# Nanobody substitutions against a DUF1840 protein

The target is a DUF1840 domain-containing protein from Pseudomonadota.

Target sequence: MLITFKSHAAQDLIMMRDLAVTLMGIIGKHLGERGVITVEELPRAIQKLEAAVSDAKRTHPAEAAVDGKHDEEEEEPLHLGQRAYPFLDMLRASQREGVDVLWGV

Starting nanobody, numbered sequentially along the chain: QVQLVESGGGLVQAGGSLRLSCAASGFTLSTYAMAWFRRAPGKEREFVAAISRSGARTYYTDSVKGRFTISRDHAKNTVSLQMNSLRPEDTAVYYCARVDNPSADVLSLRDIYWGQGTRVTVSA

Modelled complex:
Amino acid sequence: MLITFKSHAAQDLIMMRDLAVTLMGIIGKHLGERGVITVEELPRAIQKLEAAVSDAKRTHPAEAAVDGKHDEEEEEPLHLGQRAYPFLDMLRASQREGVDVLWGV
Amino acid sequence: QVQLVESGGGLVQAGGSLRLSCAASGFTLSTYAMAWFRRAPGKEREFVAAISRSGARTYYTDSVKGRFTISRDHAKNTVSLQMNSLRPEDTAVYYCARVDNPSADVLSLRDIYWGQGTRVTVSA
Repeated sequence: MLITFKSHAAQDLIMMRDLAVTLMGIIGKHLGERGVITVEELPRAIQKLEAAVSDAKRTHPAEAAVDGKHDEEEEEPLHLGQRAYPFLDMLRASQREGVDVLWGV
Repeated sequence: QVQLVESGGGLVQAGGSLRLSCAASGFTLSTYAMAWFRRAPGKEREFVAAISRSGARTYYTDSVKGRFTISRDHAKNTVSLQMNSLRPEDTAVYYCARVDNPSADVLSLRDIYWGQGTRVTVSA
């Protein structure tokens, strides 16, 4: 259930399939068992992902610290931006270097 | 200062079991997602399993699902990998890994602090 995204501009990024489906869906691409986000597609892909992250922040602003009761051992909910930033960083680096992003290889 | 020390590797026959352990010092495990990776001879490191900060979520690569169990013990500041029904293709050096981002469902190799590794050999 894992997808490894690769780019000559970045170190490999390993993502759970459910998250990869979500992020690729935002970009408007089918994940498939293998594929590519081409250099030509990167600007639009970045724009769509940035917009989705921005929209998610408006609908799920970081919860104010709830006084008292959180068990430090329990995992706090993560919003889309926290989960998407490593992928967004890879896309941005790939755009800057003019290289594709690949998976399934 | 930060240190991850793996133990529990060794030689085992196919169908057998091993339990790997990873002891952390210099930091508190409960504030990080943790993972196991492995490197078979002549191959790149591949993901094996990950566990969230609280232990509430676990993730496995498909080839080990149902056979391997990742767990953590906050009191002992350790993470473990129980490996059952071992196969020769599980032969590898296994690495404990601290994930320096907040999520266990996305792992940037840039954000990983690696242990030294422990060797597991599964004989046919």

All structures and effects on binding described here are computed, and would need experiments to confirm them.

## Ser103→Ile and Asp105→Phe

What happens when the binder's CDR3 takes Ser103→Ile and Asp105→Phe together?

The pair ranks lower than the starting design, which remains the running best. Ser103 only grazes target Leu78 and Arg83. Asp105 forms a salt bridge with target Arg83, rests against target Met16 and shares a backbone hydrogen bond with it. The variant cannot be placed reliably on the target. Losing the charge pair is a plausible cause, but this trial cannot separate the substitutions.

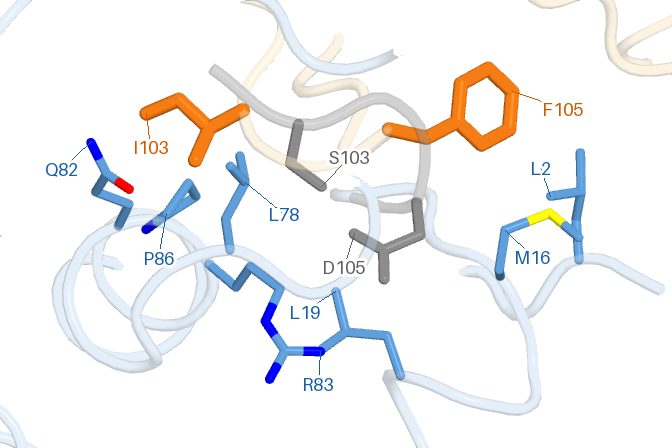
Ser103→Ile and Asp105→Phe, with old side chains gray, new ones orange and target residues, including Met16, Leu78 and Arg83, blue. In every panel, a dashed line is a polar contact in that particular model; the description keeps to bonds found in a majority of the models.

## Ser52→Lys and Arg53→Trp

How does CDR2 respond to Ser52→Lys with Arg53→Trp?

This variant scores below the running best. Ser52 hydrogen-bonds to target Glu75, while Arg53 brushes target Glu75, Glu76 and Leu78. No dependable binding mode emerges afterward. Lysine might seem suited to acidic neighbors, but its length, the tryptophan's bulk or the loss of arginine could each disturb the fit.

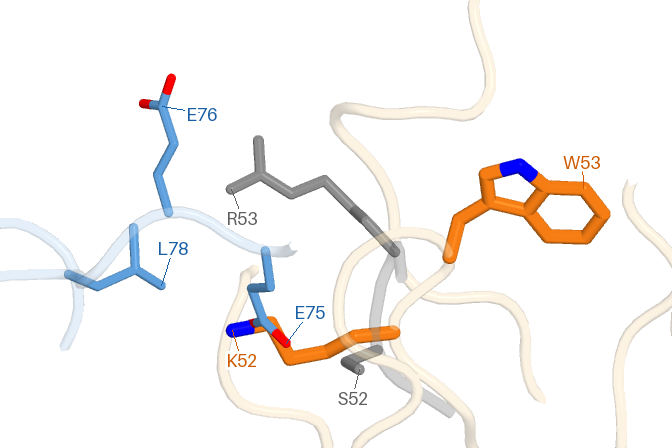
Ser52→Lys and Arg53→Trp, laid onto the earlier pose beside target Glu75, Glu76 and Leu78.

## Asp105→Phe

What does Asp105→Phe do alone?

It is predicted to be damaging, and the binder's placement is again uncertain, even with Ser103 intact. Phenylalanine cannot form a salt bridge with target Arg83, and its ring may crowd the backbone pairing with target Met16.

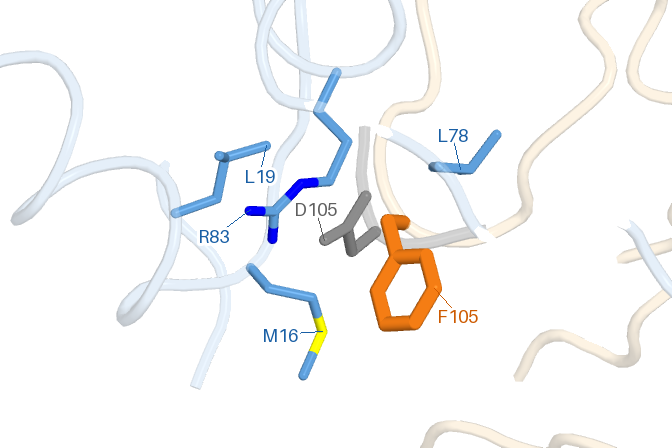
Asp105→Phe near target Met16, Leu19, Leu78 and Arg83.

## Leu107→Asn

How does a polar side chain fare in CDR3 with Leu107→Asn?

The variant ranks lower than the running best. Leu107 shares a backbone hydrogen bond with Ile14 in a target strand, and the variant has no well-defined placement. Asparagine has the same backbone atoms, so the contacts alone do not explain this. It may be less suited to holding CDR3 in an extended shape.

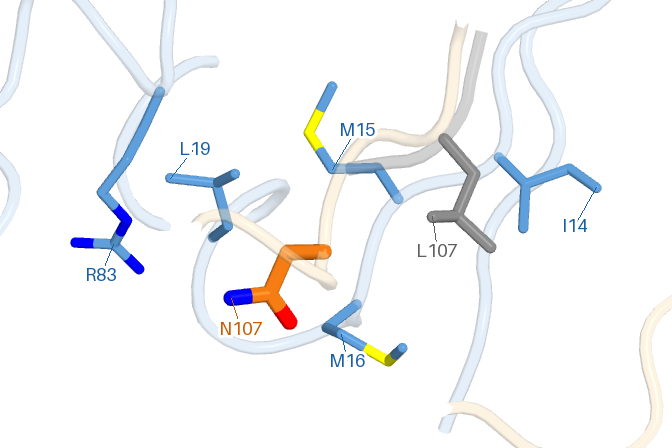
Leu107→Asn, laid onto the earlier pose near target Ile14, Met15 and Met16.

## Leu29→Ile

What follows from Leu29→Ile in CDR1?

The substitution is predicted to be tolerated, with about the same ranking, and is not carried forward. Neither residue makes lasting contact with the target, so exchanging these similar hydrophobic side chains probably leaves the interface alone.

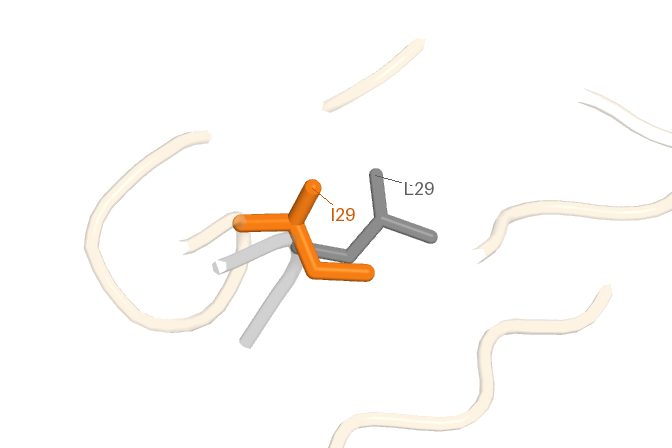
Leu29→Ile, with no target residue close enough to be drawn.

## Ser108→Arg

What does the longer reach of Ser108→Arg do in CDR3?

The variant scores about level with the running best, so serine stays. Ser108 lightly touches target Asp12 and Leu13, whereas arginine lies against target Gln11 and Pro86 and forms a salt bridge with target Asp89. Binder Leu107 gains packing against target Ile14, but binder Val106 loses its packing against target Arg83. Gains and costs may cancel, so additional contacts need not raise a ranking.

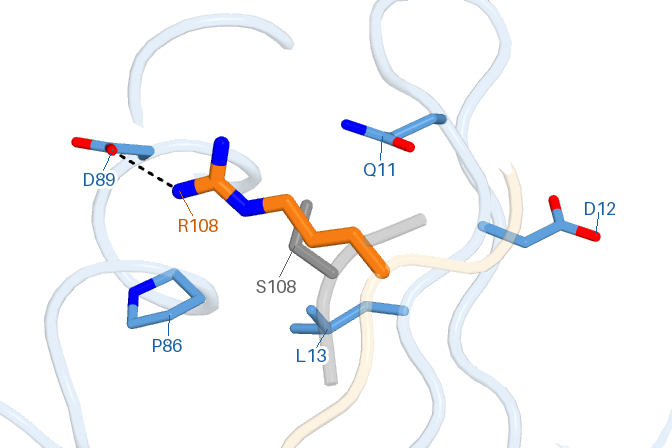
Ser108→Arg among target Gln11, Asp12, Leu13, Pro86 and Asp89.

## Arg57→Ser

How does removing a CDR2 charge with Arg57→Ser affect the design?

The ranking is essentially unchanged, and Arg57 is retained. Neither side chain engages the target consistently in this design, which fits the neutral result.

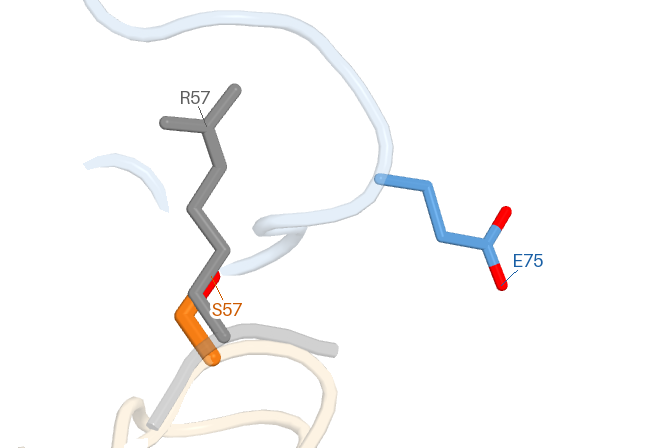
Arg57→Ser near target Glu75.

## Asp105→Ile

What happens with the branched side chain of Asp105→Ile?

It scores below the running best, and the complex cannot be modelled with confidence. Isoleucine is smaller than phenylalanine but equally unable to pair with the charge of target Arg83, which suggests that ring bulk is not the whole problem.

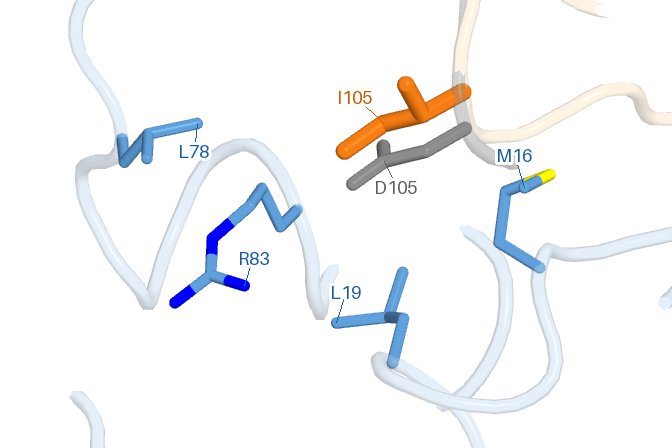
Asp105→Ile near target Met16, Leu19, Leu78 and Arg83.

## Tyr59→Gly

What is the effect of removing a CDR2 side chain with Tyr59→Gly?

The substitution is predicted to be damaging. Tyr59 lies against target Met16, and without it the binder's position is unclear. Aromatic rings pack well against methionine, so glycine probably removes useful surface, and it may also loosen the backbone.

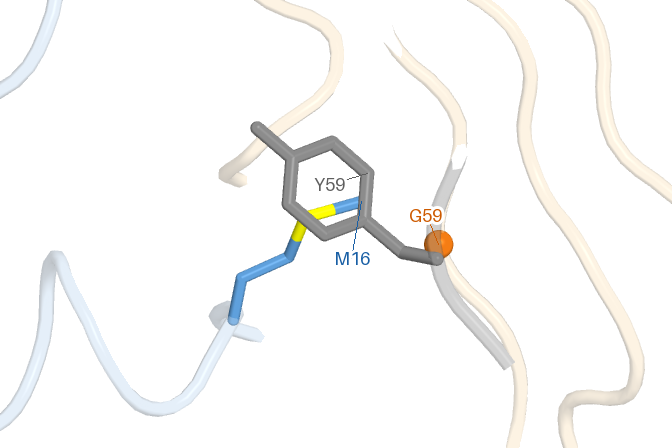
Tyr59→Gly beside target Met16.

## Ser54→Lys

How does an added positive charge in CDR2, Ser54→Lys, fare?

It ranks higher and becomes the running best. Ser54 contacts target Glu74 and Glu75 and hydrogen-bonds to the latter's backbone. Lys54 still rests against Glu75 and now hydrogen-bonds to it through its own backbone. A salt bridge to Glu75 also appears, made by binder Arg57. The lysine may therefore help indirectly, by settling CDR2 against this acidic stretch.

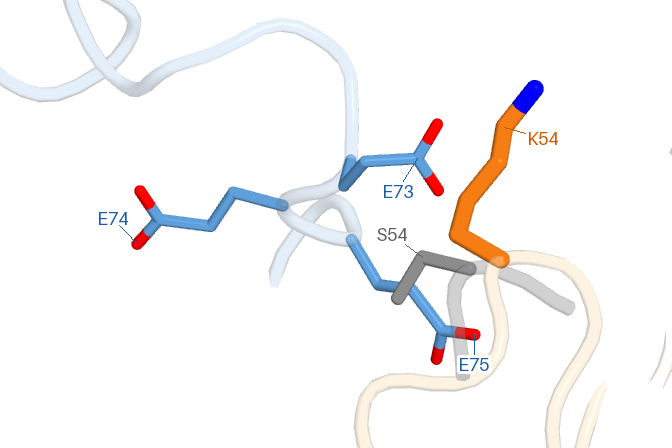
Ser54→Lys beside target Glu73, Glu74 and Glu75.

## Leu107→Arg

With Lys54 in place, what does Leu107→Arg do?

The variant scores below the running best, and the binder shifts. The backbone of residue 107 now pairs with target Met16 instead of Ile14. Binder Leu109 takes over Ile14, and binder Asp105 loses its backbone bond to Met16. The arginine contacts target Met16 and Leu19 and forms a salt bridge with target Asp18, but sits close to target Arg83. The slipped strand pairing and charge repulsion plausibly outweigh the new bridge.

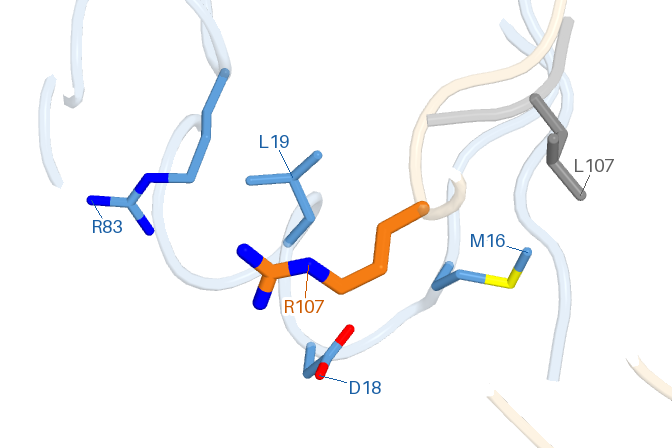
Leu107→Arg, with the old binder laid onto the new pose, near target Met16, Asp18, Leu19 and Arg83.

## Asp105→Ile alongside Lys54

How does Asp105→Ile fare in a binder carrying Lys54?

It ranks far lower than the running best, with no reliable placement. The altered CDR2 apparently cannot make up for losing the aspartate that engages target Met16 and Arg83.

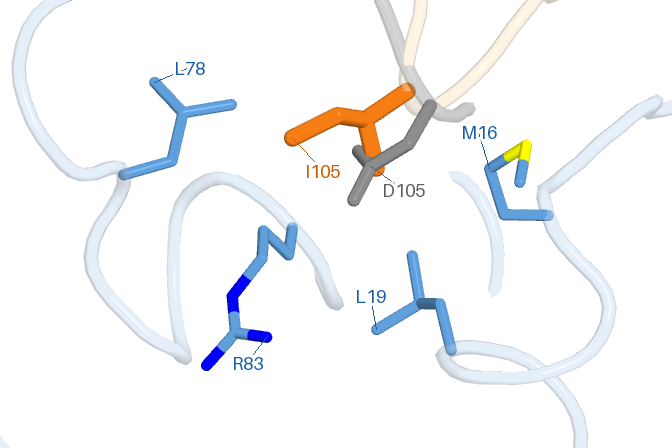
Asp105→Ile with target Met16, Leu19, Leu78 and Arg83.

## Asp105→Met

What about a flexible side chain here, Asp105→Met?

This too is predicted to be damaging, and the binding mode is unresolved. Methionine adapts its shape more readily than phenylalanine or isoleucine, yet all three rank lower. The likeliest shared cause is the missing negative charge opposite target Arg83.

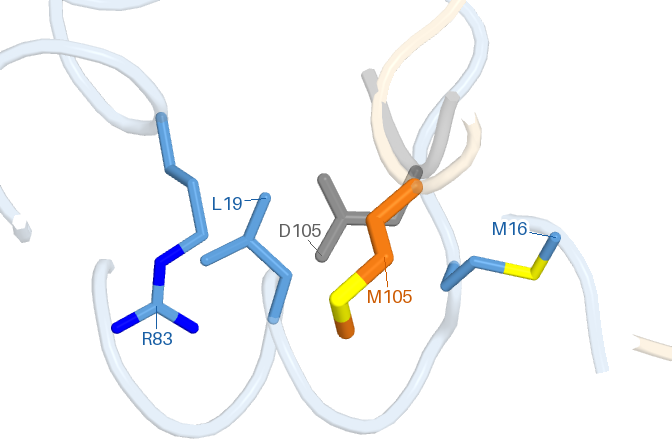
Asp105→Met near target Met16, Leu19 and Arg83.

## Ser108→Ile

How does CDR3 respond to the hydrophobic substitution Ser108→Ile?

The variant ranks lower. In the running best, Ser108 only skims target Asp12, Leu13 and Pro86, and with isoleucine no trustworthy arrangement emerges. Since the larger arginine is tolerated in the starting design, size alone is an unlikely cause. Branching near the backbone, or lost polarity, may matter more.

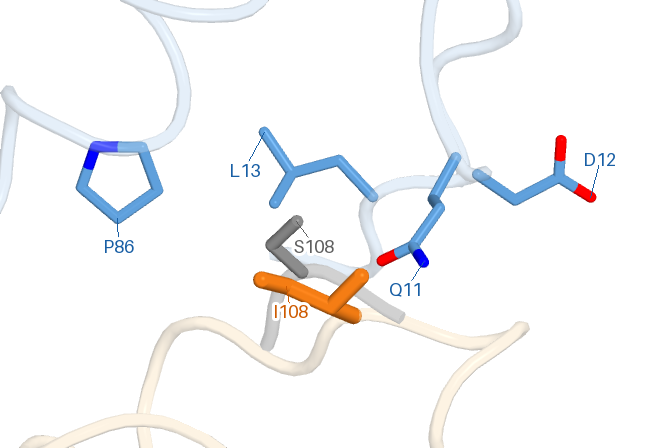
Ser108→Ile among target Gln11, Asp12, Leu13 and Pro86.

## Arg110→Asn

What comes of a shorter, neutral CDR3 side chain with Arg110→Asn?

The substitution is predicted to be advantageous and joins Lys54 in the running best. Just before the change, Arg110 forms a salt bridge with target Asp89. Asn110 instead nestles against target Gln11 and hydrogen-bonds to its backbone, while binder Arg57 gains packing against target Glu75. A compact polar side chain may suit this target loop better than a long one that is costly to immobilize.

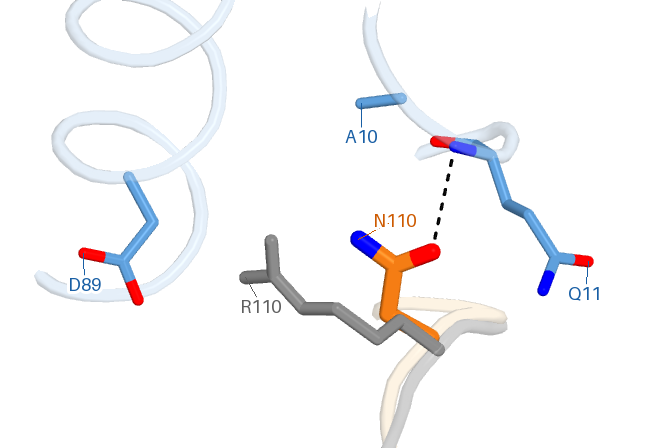
Arg110→Asn near target Ala10, Gln11 and Asp89.

## Leu107→Ile and Asn110→Asp

What do Leu107→Ile and Asn110→Asp do together?

The pair scores above the running best, and both are kept. Ile107 preserves the backbone bond with target Ile14. Asp110 stays against target Gln11 but loses the hydrogen bond to its backbone, so these contacts do not explain the gain. Isoleucine's preference for strands could contribute, as could the new charge, but neither substitution is tested alone.

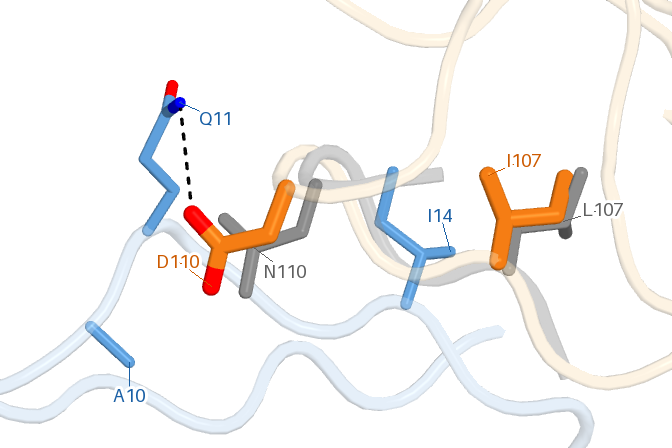
Leu107→Ile and Asn110→Asp near target Ala10, Gln11 and Ile14.

## What this target wants from a binder

The best design overall carries Ser54→Lys, Leu107→Ile and Arg110→Asp. It ranks far higher than the start, and its interface is predicted with confidence.

Final sequence: QVQLVESGGGLVQAGGSLRLSCAASGFTLSTYAMAWFRRAPGKEREFVAAISRKGARTYYTDSVKGRFTISRDHAKNTVSLQMNSLRPEDTAVYYCARVDNPSADVISLDDIYWGQGTRVTVSA

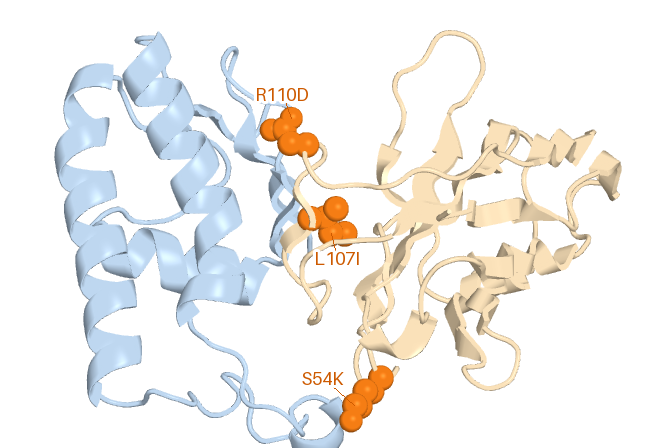
The final complex, with the target pale blue, the binder pale orange and side chains that differ from the start as orange spheres.

The predictions favor a CDR3 whose residues 105, 107 and 109 pair backbone to backbone with target Met16, Ile14 and Asp12, respectively. They favor aspartate at 105, opposite target Arg83, leucine or isoleucine at 107, and a short polar residue at 110 against target Gln11. In CDR2, they favor lysine at 54 beside target Glu75, and tyrosine at 59 against target Met16.

Hydrophobic packing completes the modelled interface, at positions no trial varies. Binder Val106 sits among target Leu13, Met15, Leu19, Arg83 and Pro86, while framework Phe37 and Phe47 cover target Ile14, with Phe47 also reaching target Leu2.

The predictions disfavor hydrophobic replacements at binder position 105, asparagine or arginine at 107, isoleucine at 108, glycine at 59, and Lys52 combined with Trp53. Preserving the strand pairing appears to count for more than adding salt bridges around it.